# Binder mutations against a HicB-like antitoxin domain protein

The target is the HicB-like antitoxin of toxin-antitoxin system domain-containing protein from Gammaproteobacteria.

Target sequence: MKYAVVFTQAEKSTDYQVSVPDLPGCQITEKTIDLGMEEVTKAIQSHLAILAEYGEKIPNAQGLEQHRKNHILANPHTFAHAFWAIVSIDITPYLGKSHKINVTLPELLIAQIDDKVSKSSDYKTRSGFIASACFAELQK

Starting binder sequence: SGEILRRILKLVGETAEFVASKLEDERKKKKVIMYKNRAQGLMETIAAEEPDEAKAREIMRRIFRHFLRQLRKLDPGVDYDGYEAQGDRILDS

Structure prediction before any mutation:
């Protein structure tokens, strides 16, 4: 899943505040953009792990452009010059306890899934891709 | 419901402020703020998305206890059992 993240700086600070609009309360403070990206990724994983522990739904990610427009509209002083990025997260670990099931899929679809998994950092396994795709479809 | 959410969010904030005021290490203070924001955000999410009020209060209780455990790792000298009892009184009201 691709979560939008937003970096802001207070007027008298060199530190970045990093927040995740789709995950209320998921925010960190770091000295650099690189550290901010690393630490916000860990913060997202921790936030999702807690939701998963309680059997709650993993929040769907809205598009970055929609979040940016909404944030500028609500507080233009803070967000007019904010830096926006995307963090890709494999949400499979947070969808609950895994069970092995047998399914039949078309050979070409399996090959396309395996090719995507081999070329993408977003997905580590075939089953991870399938779980993420099913989760996205269930959110429609 | 909305009053219970407001009271537990306030307790999280007050607990974090007290613990942060006792710490001298700026990195630990940043962790306190991070843990506070996460606990409050999770409680808001549960209040908005869990229609069973009894279940929502149970989950908020566990979120609050997890928050206190994280603070205990940073400063074990605080009376977290007192804060836990305050949280229970709010969520059992």
């Amino acid at each position: 899943m691709k979560y939008a993240v937003v970096f802001t700086q207070a007027e008298k600070s060199t530190d970045y505040q990093v927040s995740v609009p789709d995950l209320p309360g998921c925010q960190i403070t770091e000295k650099t953009i690189d550290l901010g990206m690393e630490e916000v990724t860990k913060a997202i994983q921790s936030h999702l792990a807690i939701l998963a522990e309680y059997g709650e739904k993993i929040p769907n990610a809205q598009g970055l452009e929609q979040h940016r427009k909404n944030h500028i509209l609500a507080n233009p002083h803070t967000f007019a010059h904010a830096f926006w990025a995307i963090v890709s997260i494999d949400i499979t670990p947070y969808l609950g306890k895994s069970h092995k099931i047998n399914v039949t899929l078309p050979e070409l679809l399996i090959a396309q899934i395996d090719d995507k998994v081999s070329k993408s950092s977003d997905y580590k396994t075939r089953s991870g891709f399938i779980a993420s795709a099913c989760f996205a479809e269930l959110q429609k | 419901s909305g009053e219970i959410l407001r009271r537990i969010l306030k307790l999280v904030g007050e607990t974090a402020e007290f613990v942060a005021s006792k710490l001298e290490d700026e990195r630990k203070k940043k962790k306190v703020i991070m843990y506070k924001n996460r606990a409050q955000g999770l409680m808001e999410t549960i209040a908005a998305e869990e229609p069973d009020e009894a279940k929502a209060r149970e989950i908020m209780r566990r979120i609050f206890r997890h928050f206190l455990r994280q603070l205990r790792k940073l400063d074990p000298g605080v009376d977290y059992d007192g804060y836990e009892a305050q949280g229970d009184r709010i969520l059992d009201s």

Every structure and outcome below reflects a computational prediction of the interface, not a laboratory measurement.

## 1. L42I

In binder helix 2, L42 rests against target H47, I50 and L51. Mutation to isoleucine is expected to help greatly, and this variant becomes the working design. I42 keeps the same partners, while binder R38 gains contact with target H47, binder H66 reaches target I50, and binder I59 leaves target Y54. The β-branched side chain may seat the helices better.

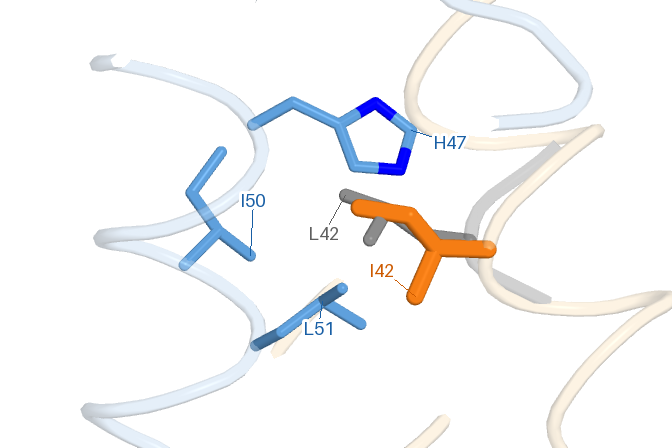
L42I beside target H47, I50 and L51, with the old side chain gray, the new one orange and target residues blue. Only one of the repeated predictions is pictured each time, with dashes for its possible hydrogen bonds; a bond that most other predictions lack is treated as absent in the text.

## 2. I42L and R62V

This variant restores leucine beside target H47, I50 and L51, and replaces R62, which touches target Y54 from helix 3. The pair is expected to hurt badly. No reliable binding pose emerges. Undoing L42I probably contributes, and the share due to R62V is unclear.

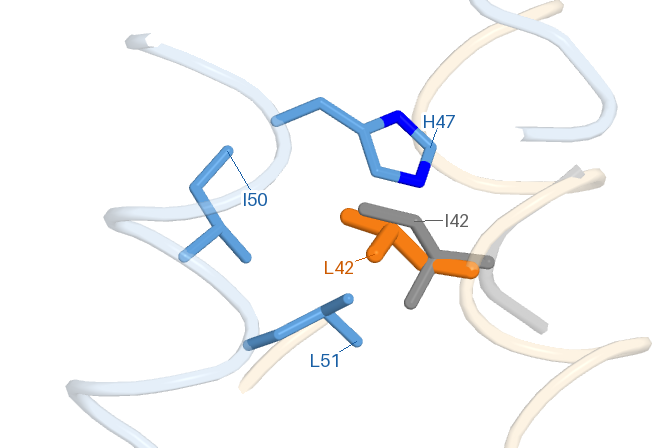
I42L with target H47, I50 and L51.

## 3. I63S

Serine replaces I63, a helix 3 residue lying against target Y54. The mutation is expected to hurt considerably. S63 still touches the tyrosine, as binder I59 now does, but a small polar group probably covers the ring less well.

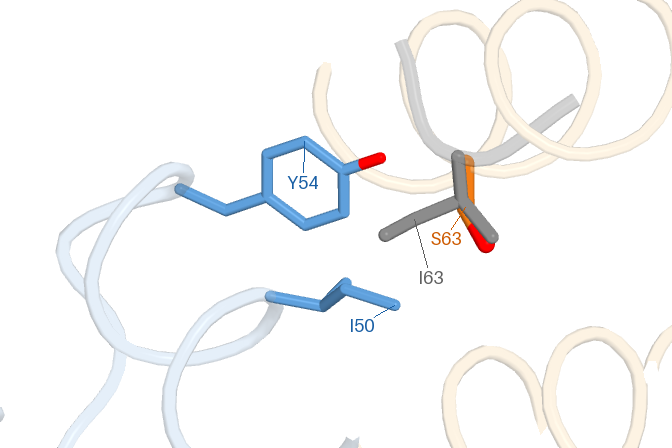
I63S near target I50 and Y54.

## 4. Q70E

Q70, in helix 3, has no stable contact with the target. Glutamate here is expected to help, and it joins the working design. E70 also lacks a lasting partner, so the contacts do not explain the gain.

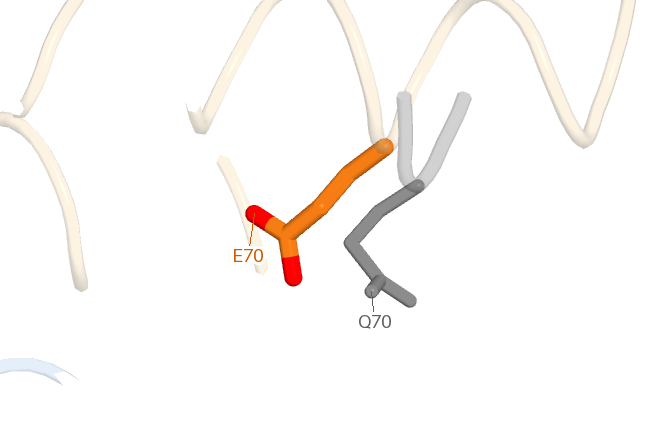
Q70E, with no target residue near enough to draw.

## 5. I63E

Binder I63, the neighbour of target Y54, now becomes glutamate. This is expected to hurt severely. The binder cannot be placed with confidence, plausibly because a charge is costly where a nonpolar side chain met the ring.

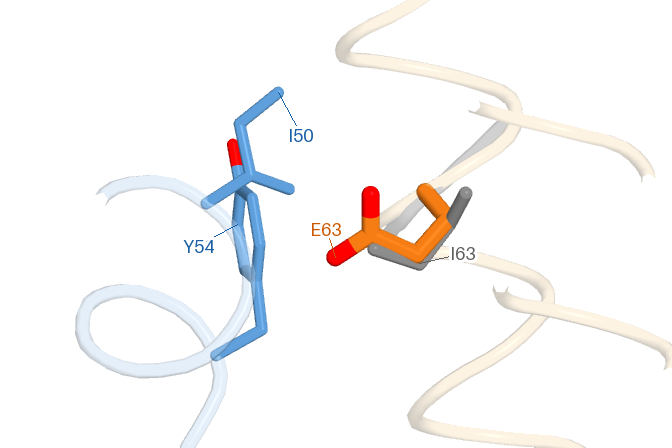
I63E laid onto the earlier design's pose, with target I50 and Y54.

## 6. R69K

R69 in helix 3 hydrogen bonds to target Y54. Exchanging it for lysine is expected to make little difference, and the working design keeps arginine. K69 forms no persistent contact, suggesting that the hydrogen bond is dispensable.

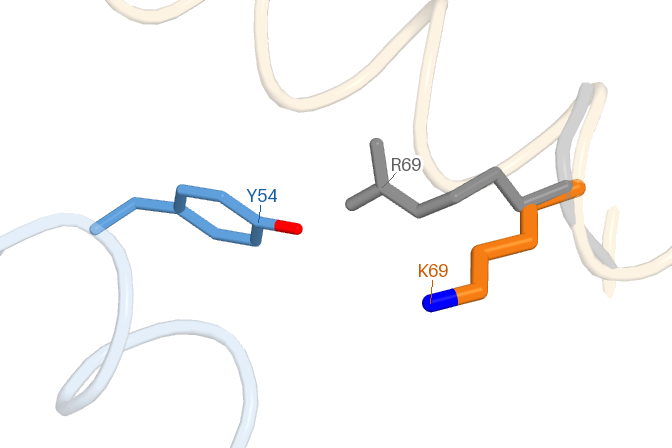
R69K alongside target Y54.

## 7. K30S and G41I

Both mutations fall in helix 2, where K30 grazes target T29 and E30, and G41 just reaches target P24 and G25. Together they are expected to hurt greatly. The prediction gives no dependable pose. Isoleucine may crowd the target loop where glycine left room, although neither mutation is tested alone.

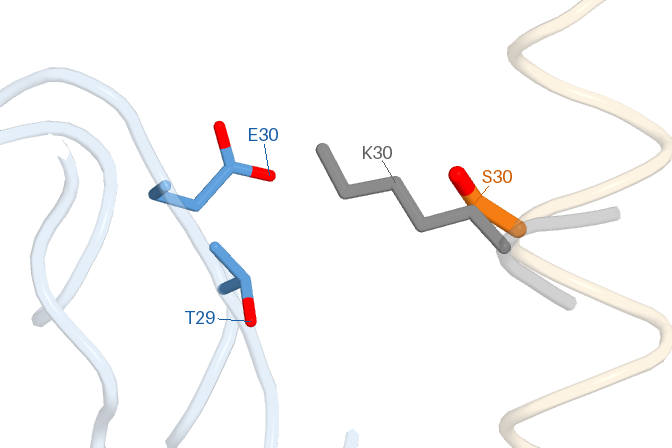
K30S with target T29 and E30.

## 8. K30M and N37L

Nonpolar residues replace K30, at the edge of target T29 and E30, and its helix 2 companion N37, which meets target G25 and Q27. The combination is expected to hurt substantially. M30 settles against target T29 and L37 keeps both partners, leaving the decline unexplained by contacts.

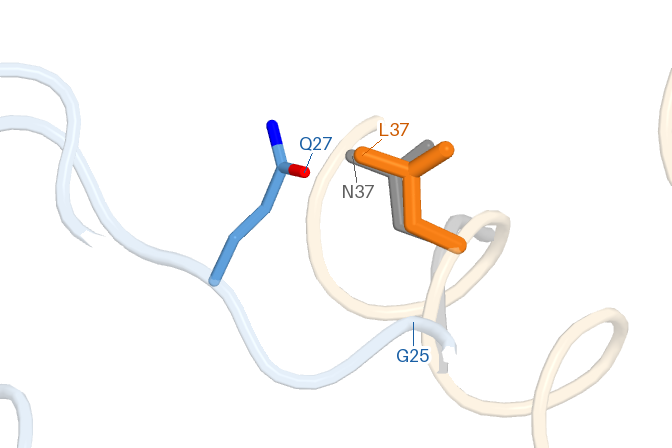
N37L next to target G25 and Q27.

## 9. R38D and R72E

Two binder arginines become acidic. R38 in helix 2 lies against target H47 and I50 and shares a backbone hydrogen bond with target G25, while R72 in helix 3 has no regular partner. These reversals are expected to hurt badly. D38 hydrogen bonds to H47 and still touches I50, but the backbone bond disappears. That loss may outweigh a new contact between binder M34 and target A43.

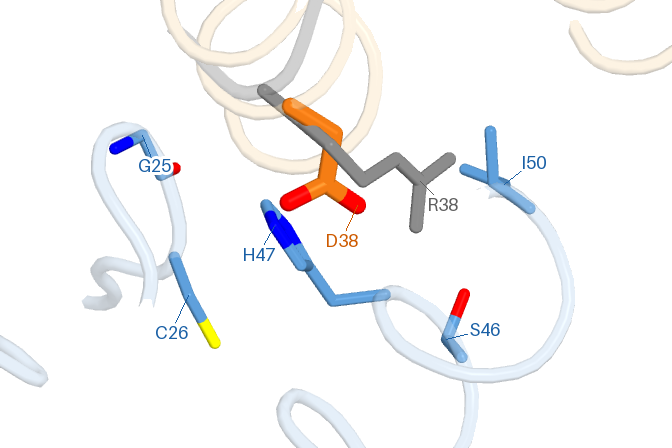
R38D among target G25, C26, S46, H47 and I50.

## 10. K31E and R38D

Aspartate again replaces R38, the partner of target G25, H47 and I50, now with a mutation at K31, a helix 2 residue without stable target contact. This variant is also expected to hurt greatly. D38 touches H47 and I50 and hydrogen bonds to the histidine, but loses G25. The repetition points to R38D without isolating it.

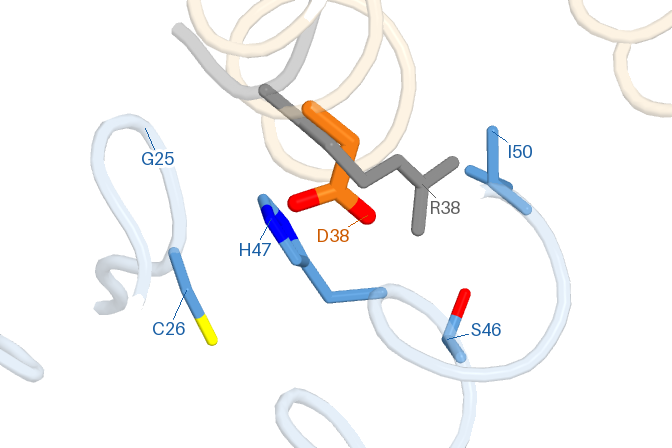
R38D in this variant, with target G25, H47 and I50 among the residues drawn.

## 11. I46H and R62I

I46 in helix 2 contacts target E56, and R62 in helix 3 contacts target Y54. Changing them to histidine and isoleucine is expected to hurt considerably. H46 reaches target L51 and hydrogen bonds to E56, I62 stays on Y54, and binder I59 loses E56. The added contacts seemingly fail to compensate, and the responsible mutation is uncertain.

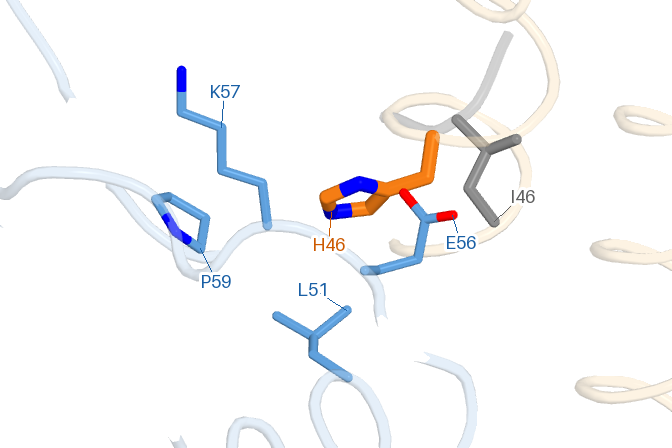
I46H with target L51, E56, K57 and P59.

## 12. R38T and T45M

In helix 2, threonine replaces R38 at target G25, H47 and I50, and methionine replaces T45, which brushes target P24. The two are expected to hurt severely. T38 retains H47 and I50, while M45 only skims target L51. The backbone bond to G25 is again missing, a possible cause.

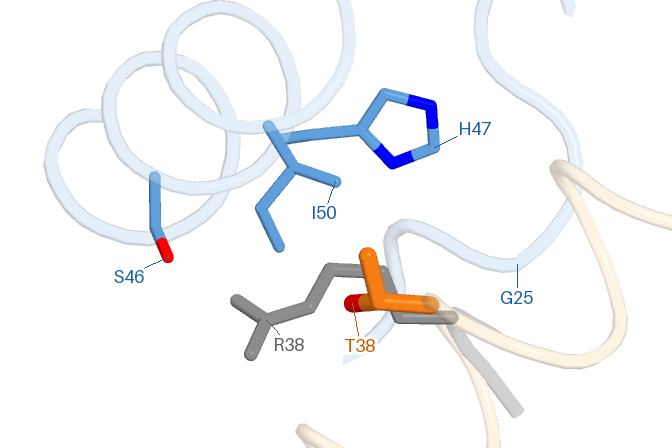
R38T near target G25, S46, H47 and I50.

## 13. I59K and I63L

In helix 3 of the working design, I59 touches target E56 and I63 touches target Y54. Lysine and leucine at these respective positions are expected to hurt. K59 forms a salt bridge with E56, but L63 makes only marginal contact with target I50 and Y54. Looser packing may cost more than the charge pair returns.

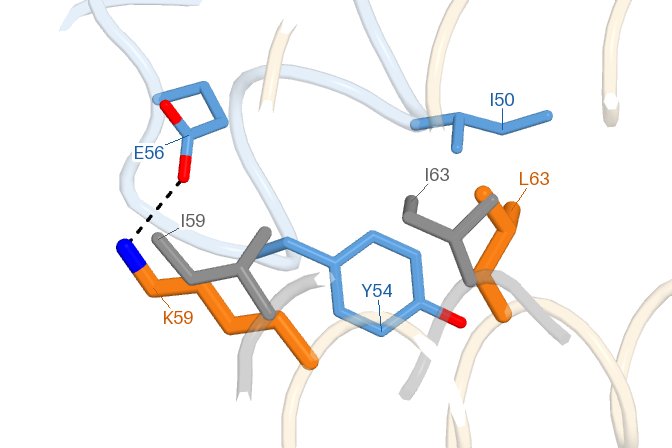
I59K and I63L with target I50, Y54 and E56.

## 14. I59Y

Here only binder I59, beside target E56, changes. Tyrosine is expected to hurt substantially. Y59 contacts both target Y54 and E56, and binder N37 gains a hydrogen bond to target Q27. These contacts offer no clear explanation, though the bulky ring may fit poorly.

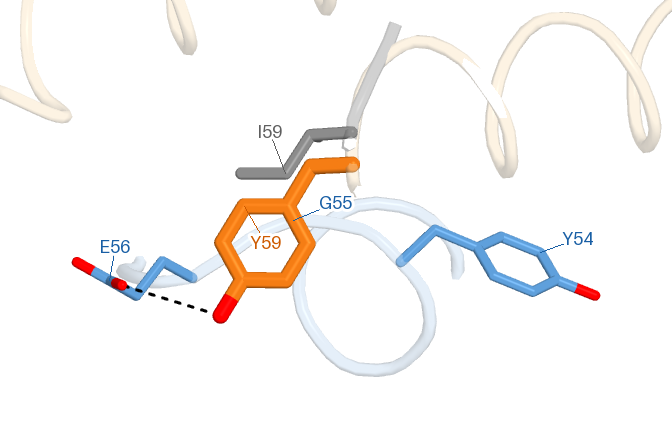
I59Y beside target Y54, G55 and E56.

## 15. A48E and I59R

Glutamate replaces A48, which has no lasting target contact from helix 2, and arginine replaces I59 next to target E56. The pair is expected to help, and both mutations enter the working design. R59 forms a salt bridge with E56, binder E50 no longer sits near that like charge, and binder I42 loses target I50. Better charge matching is a plausible reason, but A48E may also contribute.

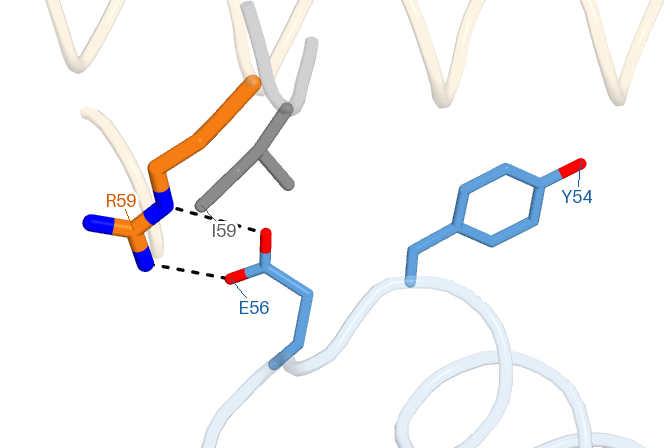
I59R with target Y54 and E56.

## 16. N37Q and R38D

These adjacent helix 2 mutations replace N37, against target G25 and Q27, and R38, against target G25, H47 and I50. They are expected to hurt, so the working design stands. Q37 keeps only Q27, while D38 hydrogen bonds to H47 and retains I50. Both lose G25, which may account for the decline.

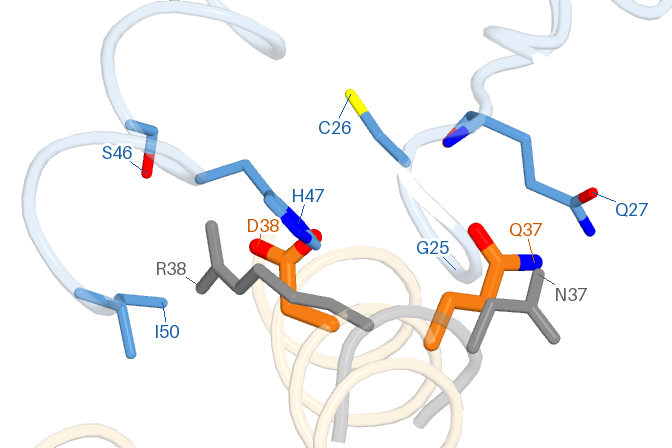
R38D and N37Q with target G25, C26, Q27, S46, H47 and I50.

## Final design and target preferences

The best design is variant 15, which carries L42I, A48E, I59R and Q70E. It is predicted to be far better than the start, with a confidently modelled interface.

Final binder sequence: SGEILRRILKLVGETAEFVASKLEDERKKKKVIMYKNRAQGIMETIAEEEPDEAKARERMRRIFRHFLRELRKLDPGVDYDGYEAQGDRILDS

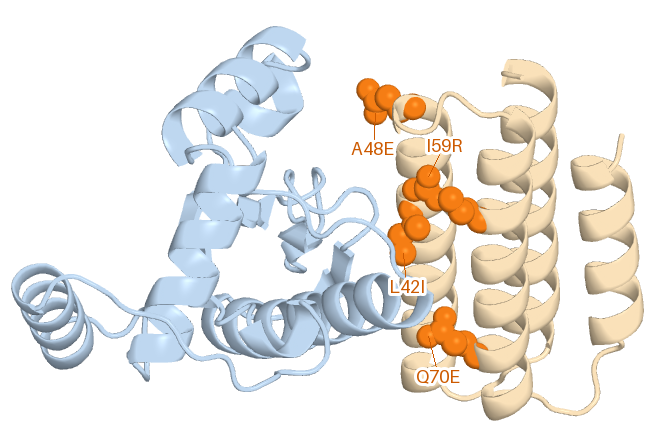
The final complex, with the target pale blue, the binder pale orange and side chains that differ from the start as orange spheres.

The predictions favor isoleucine at binder position 42, against target H47 and L51, and at position 63, against target Y54. Shape appears to matter, since even leucine fares much worse at 42. Binder R62, H66 and R69 also meet that tyrosine, although position 69 tolerates lysine.

At target G25, the predictions favor keeping binder N37 and R38. Every replacement of R38 loses the backbone hydrogen bond, though each comes with a second mutation. Near target E56, they favor binder I46 and a positively charged R59, the latter tested only alongside E48. Binder E70 is favored without an evident contact.

The predictions argue against small polar or acidic side chains at binder position 63 and tyrosine at 59, and less certainly against shorter residues at 38 or bulk at 41. Additional contacts alone do not signal a better design.